# Nanobody variants against a Cryobacterium tetratricopeptide repeat protein

Target sequence: MHEWTRLAAYARQHRGKVYFDQGNFDGALADFTAAVFLREKDGADADELDSSLLAVAVVESHIAARGLPA

Starting nanobody (VHH) sequence: EVQLVESGGGVVQPGGSLRLSCAASGFTFSNYIMYWYRQAAGIERELIASITSDGSTEYVDSVKGRFTISRDNSENTMYLQMNSLRAEDTGLYYCAKLLPTLRLLSLSSARDKYVWGQGTLVTVSS

In silico complex, binder last:
Amino acid sequence: MHEWTRLAAYARQHRGKVYFDQGNFDGALADFTAAVFLREKDGADADELDSSLLAVAVVESHIAARGLPA
Amino acid sequence: EVQLVESGGGVVQPGGSLRLSCAASGFTFSNYIMYWYRQAAGIERELIASITSDGSTEYVDSVKGRFTISRDNSENTMYLQMNSLRAEDTGLYYCAKLLPTLRLLSLSSARDKYVWGQGTLVTVSS
């Protein structure tokens, strides 16, 4: 069911953004990764998949910065 | 430079098991999400599993309950335990890591957005 999968991916992407704004990077990463899986499964257009991949990479940069010296 | 090396592939009968490994170097492995993809002949690479830096996992439906992704951050290694293998699981298995954000903005193809290993072949045949 393509429309349900697309709605689920959108919901995960949106909640991930909320978690990201709250500084919950682990929660954001989980939601953005779920969005990647759903968008890959559904054959979403390249722009939607790229948005989710970029969101993952941005969160990863914030997680990596937690380990860097000040 | 980032390097990913897969191993553990082989020939197995249906219902059998294999454990794949992905040895990583050139980055702080424990900070990054890692992915498994597979590619059957004539088909585009398929994302099958991921594991976040804190150990959270995602799977596609076709492998849920049969495959388990894990990581050992002290060994810079990710694993894929594959149980109850089927003929449709035959293919090249790749581990992958996303490129940095700036590099992603300059690339147009999803496949170009990852660093890939060379792949390890899994053949499920009776």

The site on the target, a tetratricopeptide repeat protein from Cryobacterium, was a helical surface that mixed hydrophobic residues (L29, F37, L49, L53, L54, V56) with charged ones (D26, E40, K41, D50, E60). The nanobody met it with all three CDR loops and part of its framework. Residues are numbered sequentially along each chain, without an antibody numbering scheme.

All structures and effects on binding described here were computed predictions, not laboratory measurements. Each candidate was compared with its parent sequence, the best design at that point, and mutations were carried forward only where stated.

## CDR3 and CDR2 along the target helices

K113L removed a CDR3 lysine that lay against target D50 and formed a salt bridge with it. The candidate underperformed in silico. It could not be placed reliably on the target, so the lost charge pair was a plausible but unconfirmed cause.

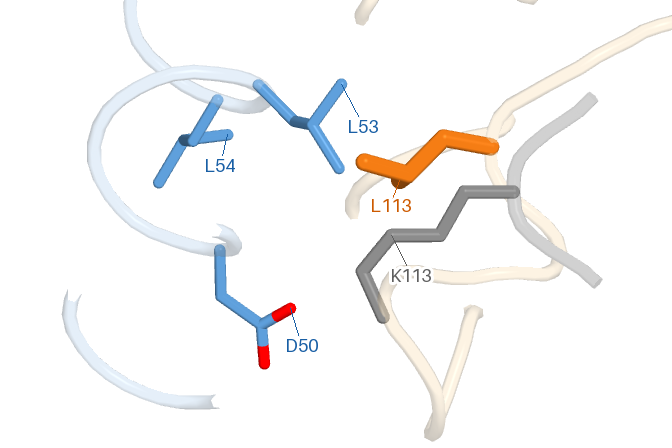
K113L is shown with the old side chain in gray, the new one in orange, and target D50, L53 and L54 in blue. These views use one predicted model apiece and draw its polar contacts as dashes; some don't hold up in repeat predictions, and the text doesn't count them.

In CDR2, E58Y replaced a glutamate that rested on target A34 and F37. This also underperformed the parent sequence. No dependable binding geometry emerged to show whether the bulkier ring or the lost charge was responsible.

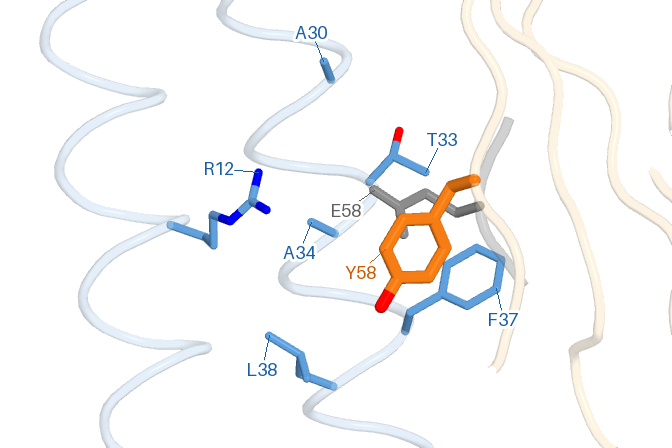
E58Y is shown with target residues including T33, A34 and F37.

T101E and L104F together changed CDR3 residues that only grazed the target, T101 at target L54, A57 and V58, and L104 at target L53, L54 and A57. The pair outperformed in silico and was carried forward. E101 now packed against target A57 and V58, and F104 against target L53, L54 and A57. Binder R111 gained a salt bridge to target E40 and binder N31 reached target I63, while binder L105 and K113 lost their packing. The larger side chains probably covered the hydrophobic patch more fully, although neither could be credited alone.

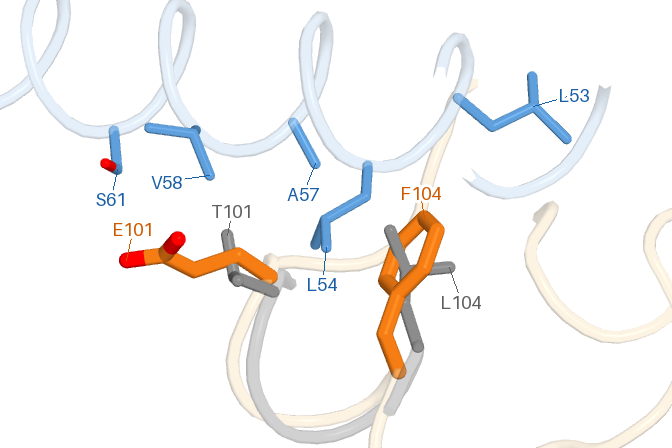
T101E and L104F are shown with target L53, L54, A57, V58 and S61.

S53T added a methyl group to a CDR2 serine with only glancing contact at target L29 and I63. The candidate outperformed the parent sequence and replaced it. T53 settled against target L29, suggesting that the methyl filled a small nonpolar gap.

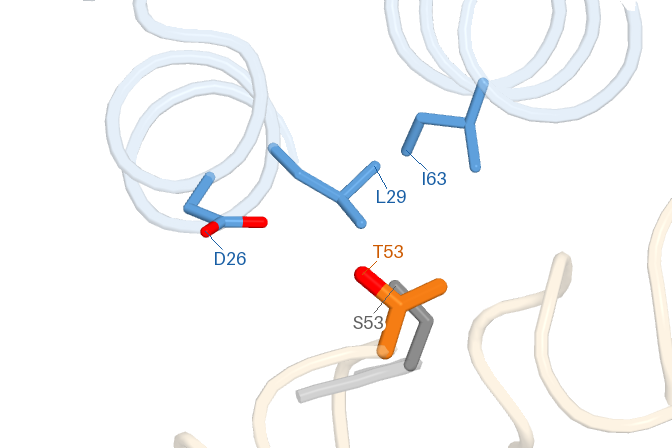
S53T is shown with target D26, L29 and I63.

E58L altered the CDR2 glutamate on target A34 and F37, and the accompanying L98H altered a CDR3 leucine on target L53 and V56. In silico, the combination underperformed by a wide margin. Both positions kept their partners and L58 added target T33, but binder N31 lost target I63 and binder E101 lost target A57. A polar histidine may have suited its hydrophobic neighbors poorly, though its effect was not isolated.

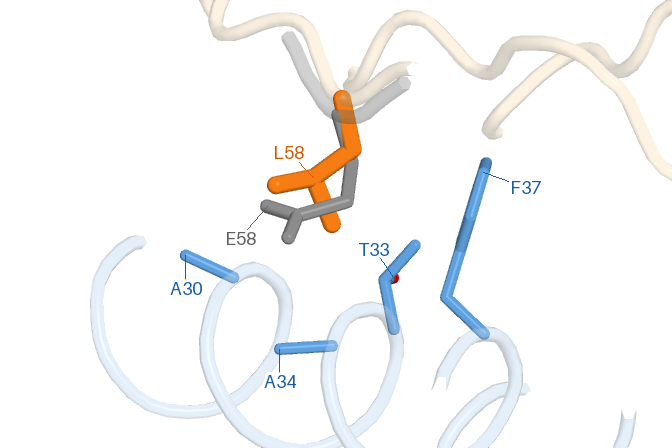
E58L is shown with target A30, T33, A34 and F37.

T53W put tryptophan in place of the CDR2 threonine lying on target L29. It underperformed. The indole reached target I63 as well as L29, while binder D54 stopped packing against target D26. The large ring may have displaced the loop enough to offset its added contact.

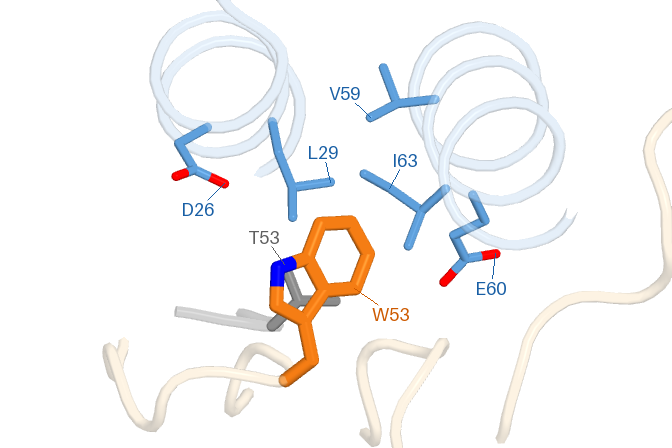
T53W is shown with target residues including D26, L29 and I63.

A110G removed the CDR3 methyl group that touched target L49, and the candidate underperformed in silico. Glycine traded that contact for a backbone hydrogen bond to target D50, and binder N31 left target I63. The new bond apparently did not repay the lost packing or added flexibility.

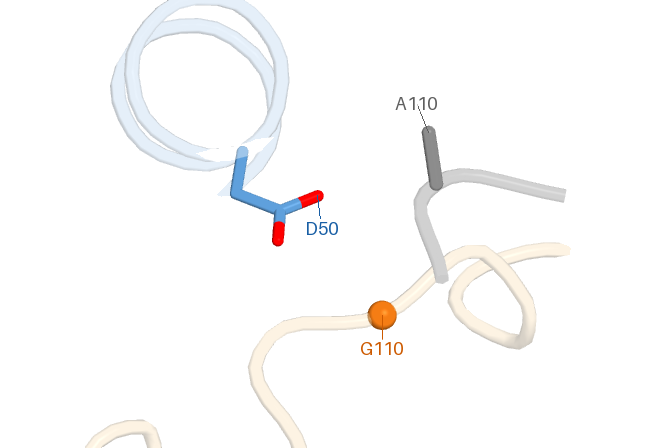
A110G is shown with target D50, with the old binder laid onto the new pose.

## The surface around target L29, T33 and F37

T52Y exchanged another CDR2 threonine resting on target L29 for tyrosine. The candidate heavily underperformed the parent sequence, and its position on the target was uncertain. There may have been too little room for the ring.

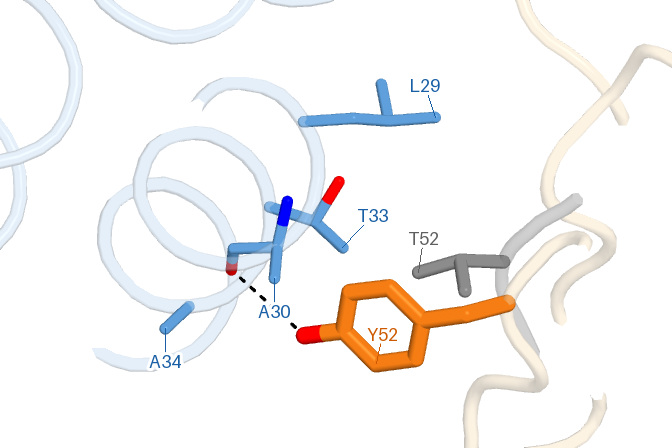
T52Y is shown with target L29, A30, T33 and A34.

S50H changed a CDR2 serine against target F37, while F104M changed the CDR3 ring on target L53, L54 and A57. Together they performed about level with the parent sequence, which was retained. H50 touched target T33 and F37, and M104 kept the ring's partners, suggesting that a flexible hydrophobic side chain could serve there. Binder T52 lost target L29, and binder D54 moved away from the like-charged target D26, so gains and losses may have cancelled.

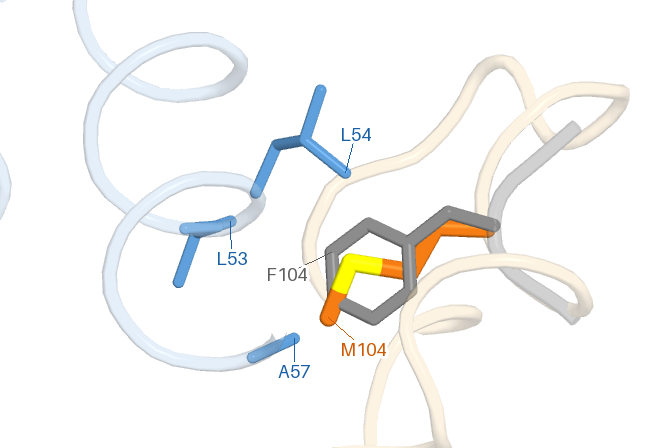
F104M is shown with target L53, L54 and A57.

In CDR1, I33Q replaced an isoleucine that contacted target T33 and hydrogen-bonded through its backbone to target E60. This candidate outperformed in silico and became the parent sequence. Glutamine preserved both interactions and added a hydrogen bond to target T33. Giving that threonine a polar partner probably outweighed the packing lost between binder N31 and target I63, and between binder E58 and target A34.

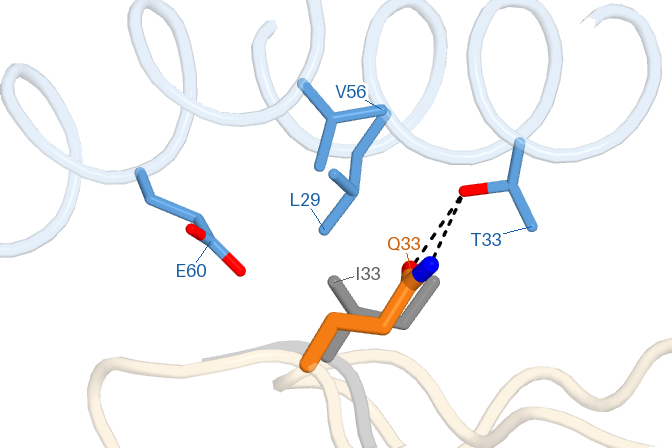
I33Q is shown with target L29, T33, V56 and E60.

Y35N, at a CDR1 tyrosine that skimmed target V56, was paired with S50F at the serine on target F37. The pair underperformed severely. N35 made no stable contact, whereas F50 spread across target T33, A34 and F37. Binder L98 gained target A57, and binder Q33 shifted to target L29, losing both its packing and its hydrogen bond at target T33. The new ring may have crowded out the glutamine, but removing the tyrosine could also have mattered.

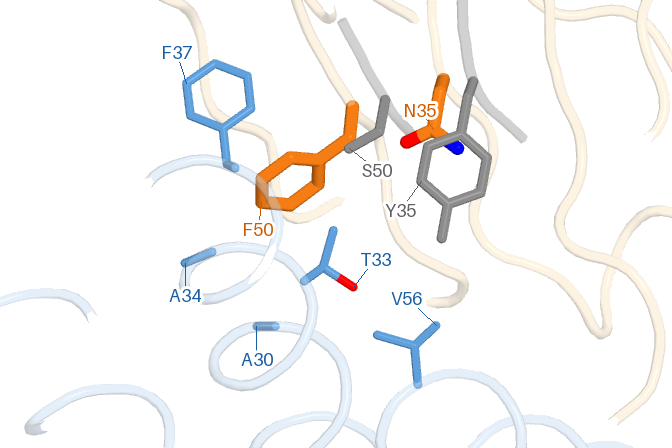
S50F and Y35N are shown with target A30, T33, A34, F37 and V56.

Y35Q changed the same tyrosine near target V56, alongside E101P at the CDR3 glutamate on target A57 and V58. The candidate underperformed in silico. Q35 found no lasting partner, although P101 kept the glutamate's contacts and added target S61. Binder Q33 also reached target V56, and binder E58 regained target A34. These gains did not explain the result, which might have reflected altered loop shape or support.

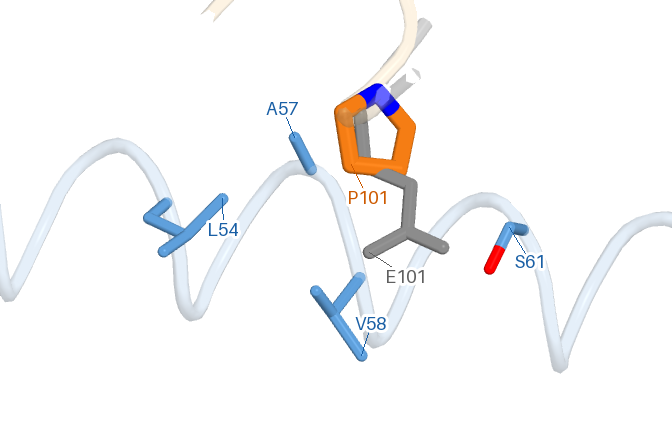
E101P is shown with target L54, A57, V58 and S61.

S50D introduced an acidic group at the CDR2 serine touching target F37. It underperformed by a large margin and yielded no trustworthy arrangement of the complex. Burying a negative charge against an aromatic ring was a possible cost.

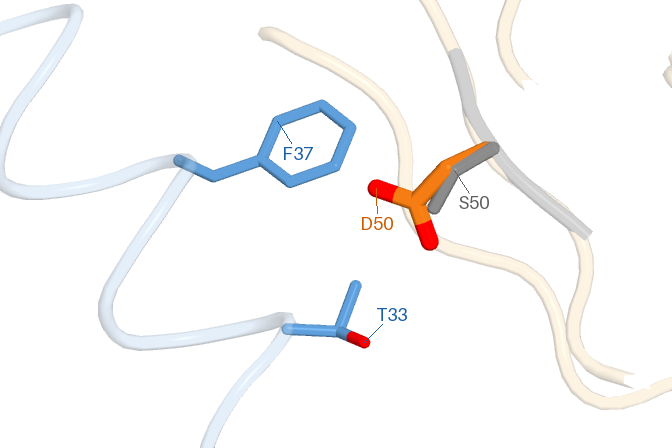
S50D is shown with target T33 and F37, with the variant laid onto the earlier design's pose.

## Nonpolar contacts across the CDR loops

F104Y added a hydroxyl to the CDR3 ring covering target L53, L54 and A57. In silico, it greatly underperformed the parent sequence. Y104 held no consistent contact with the target, probably because this nonpolar patch could not satisfy a buried hydroxyl.

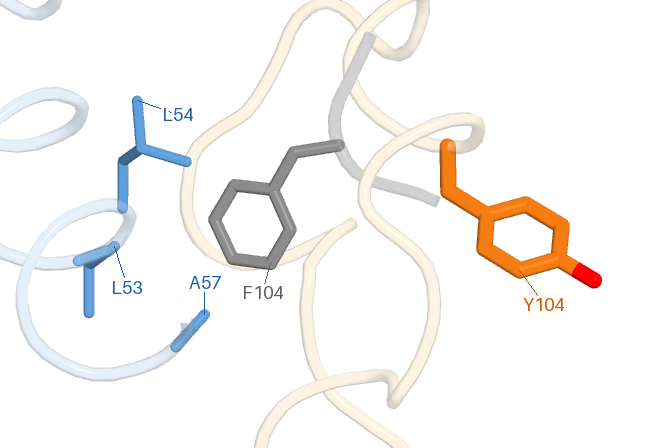
F104Y is shown with target L53, L54 and A57.

S50G and Y59V shortened the CDR2 serine packed on target F37 and a tyrosine that only brushed it. The combination strongly underperformed. G50 scarcely reached target F37 and V59 had no persistent contact, although binder N31 recovered target I63. Reduced cover of the target's ring was a likely factor, but the mutations were not separated.

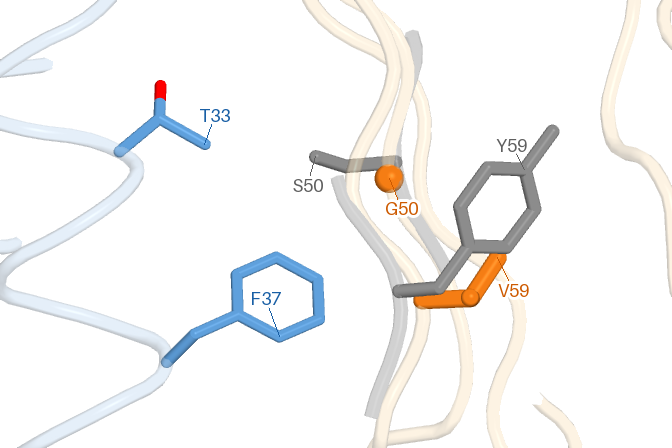
S50G and Y59V are shown with target T33 and F37.

Within CDR3, E101G removed the side chain on target A57 and V58, and A110P replaced the alanine on target L49. This candidate underperformed the parent sequence. P110 touched target A46 and L49, while G101 merely grazed target L54 and A57. Either the lost packing or changed backbone flexibility could have been responsible.

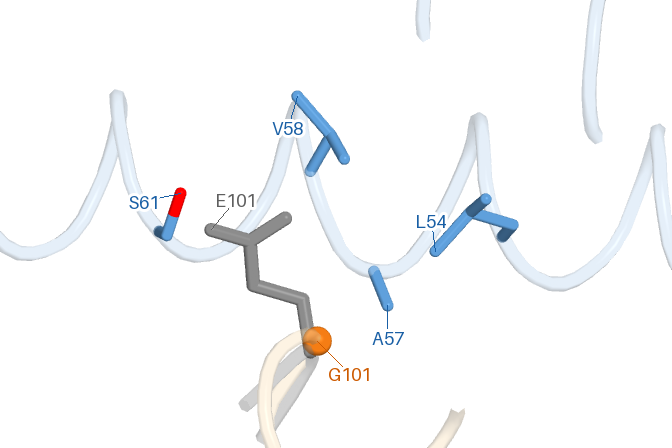
E101G is shown with target L54, A57, V58 and S61.

N31Q lengthened the CDR1 amide lying against target A64. It underperformed in silico. Q31 kept the same partner, so the contacts offered no explanation.

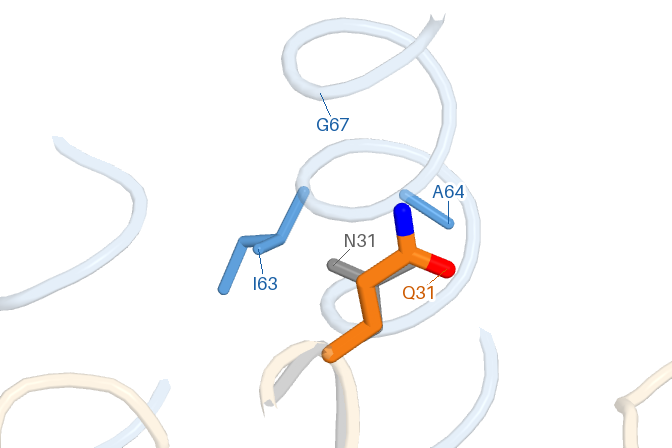
N31Q is shown with target I63, A64 and G67.

## The interface as a whole

The best design carried I33Q, S53T, T101E and L104F. It far outperformed the starting nanobody in silico, and its interface was predicted with moderate confidence.

Final sequence: EVQLVESGGGVVQPGGSLRLSCAASGFTFSNYQMYWYRQAAGIERELIASITTDGSTEYVDSVKGRFTISRDNSENTMYLQMNSLRAEDTGLYYCAKLLPELRFLSLSSARDKYVWGQGTLVTVSS

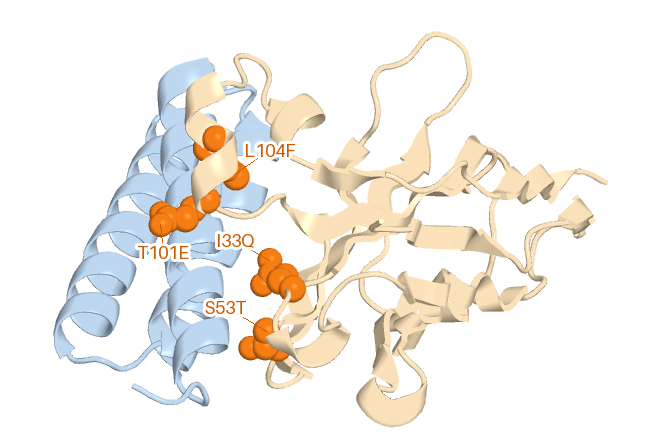
The final complex is shown with the target in pale blue, the binder in pale orange, and side chains that differ from the start as orange spheres.

The predictions favored a CDR3 that covered target L53, L54, V56, A57 and V58, using leucine at binder position 98, a long side chain such as glutamate at 101, and phenylalanine at 104. Methionine at 104 was tolerated in one paired change. Elsewhere they favored glutamine at 33 to hydrogen-bond with target T33, serine at 50 against target F37, and alanine at 110 against target L49. Compact threonines suited 52 and 53 near target L29, although only T52 still packed there in the final model.

Polar interactions completed the modelled interface. Binder D61, R111 and K113 formed salt bridges with target K41, E40 and D50, respectively, and binder Y37 hydrogen-bonded to target E40. Of these binder residues, only K113 was varied.

The predictions most strongly disfavored aspartate at binder position 50 and tyrosine at 52 or 104. They also went against glutamine at 31, tryptophan at 53, tyrosine at 58, glycine at 110 and leucine at 113. Keeping binder Y35, Y59 and L98 was favored only on the evidence of paired mutations.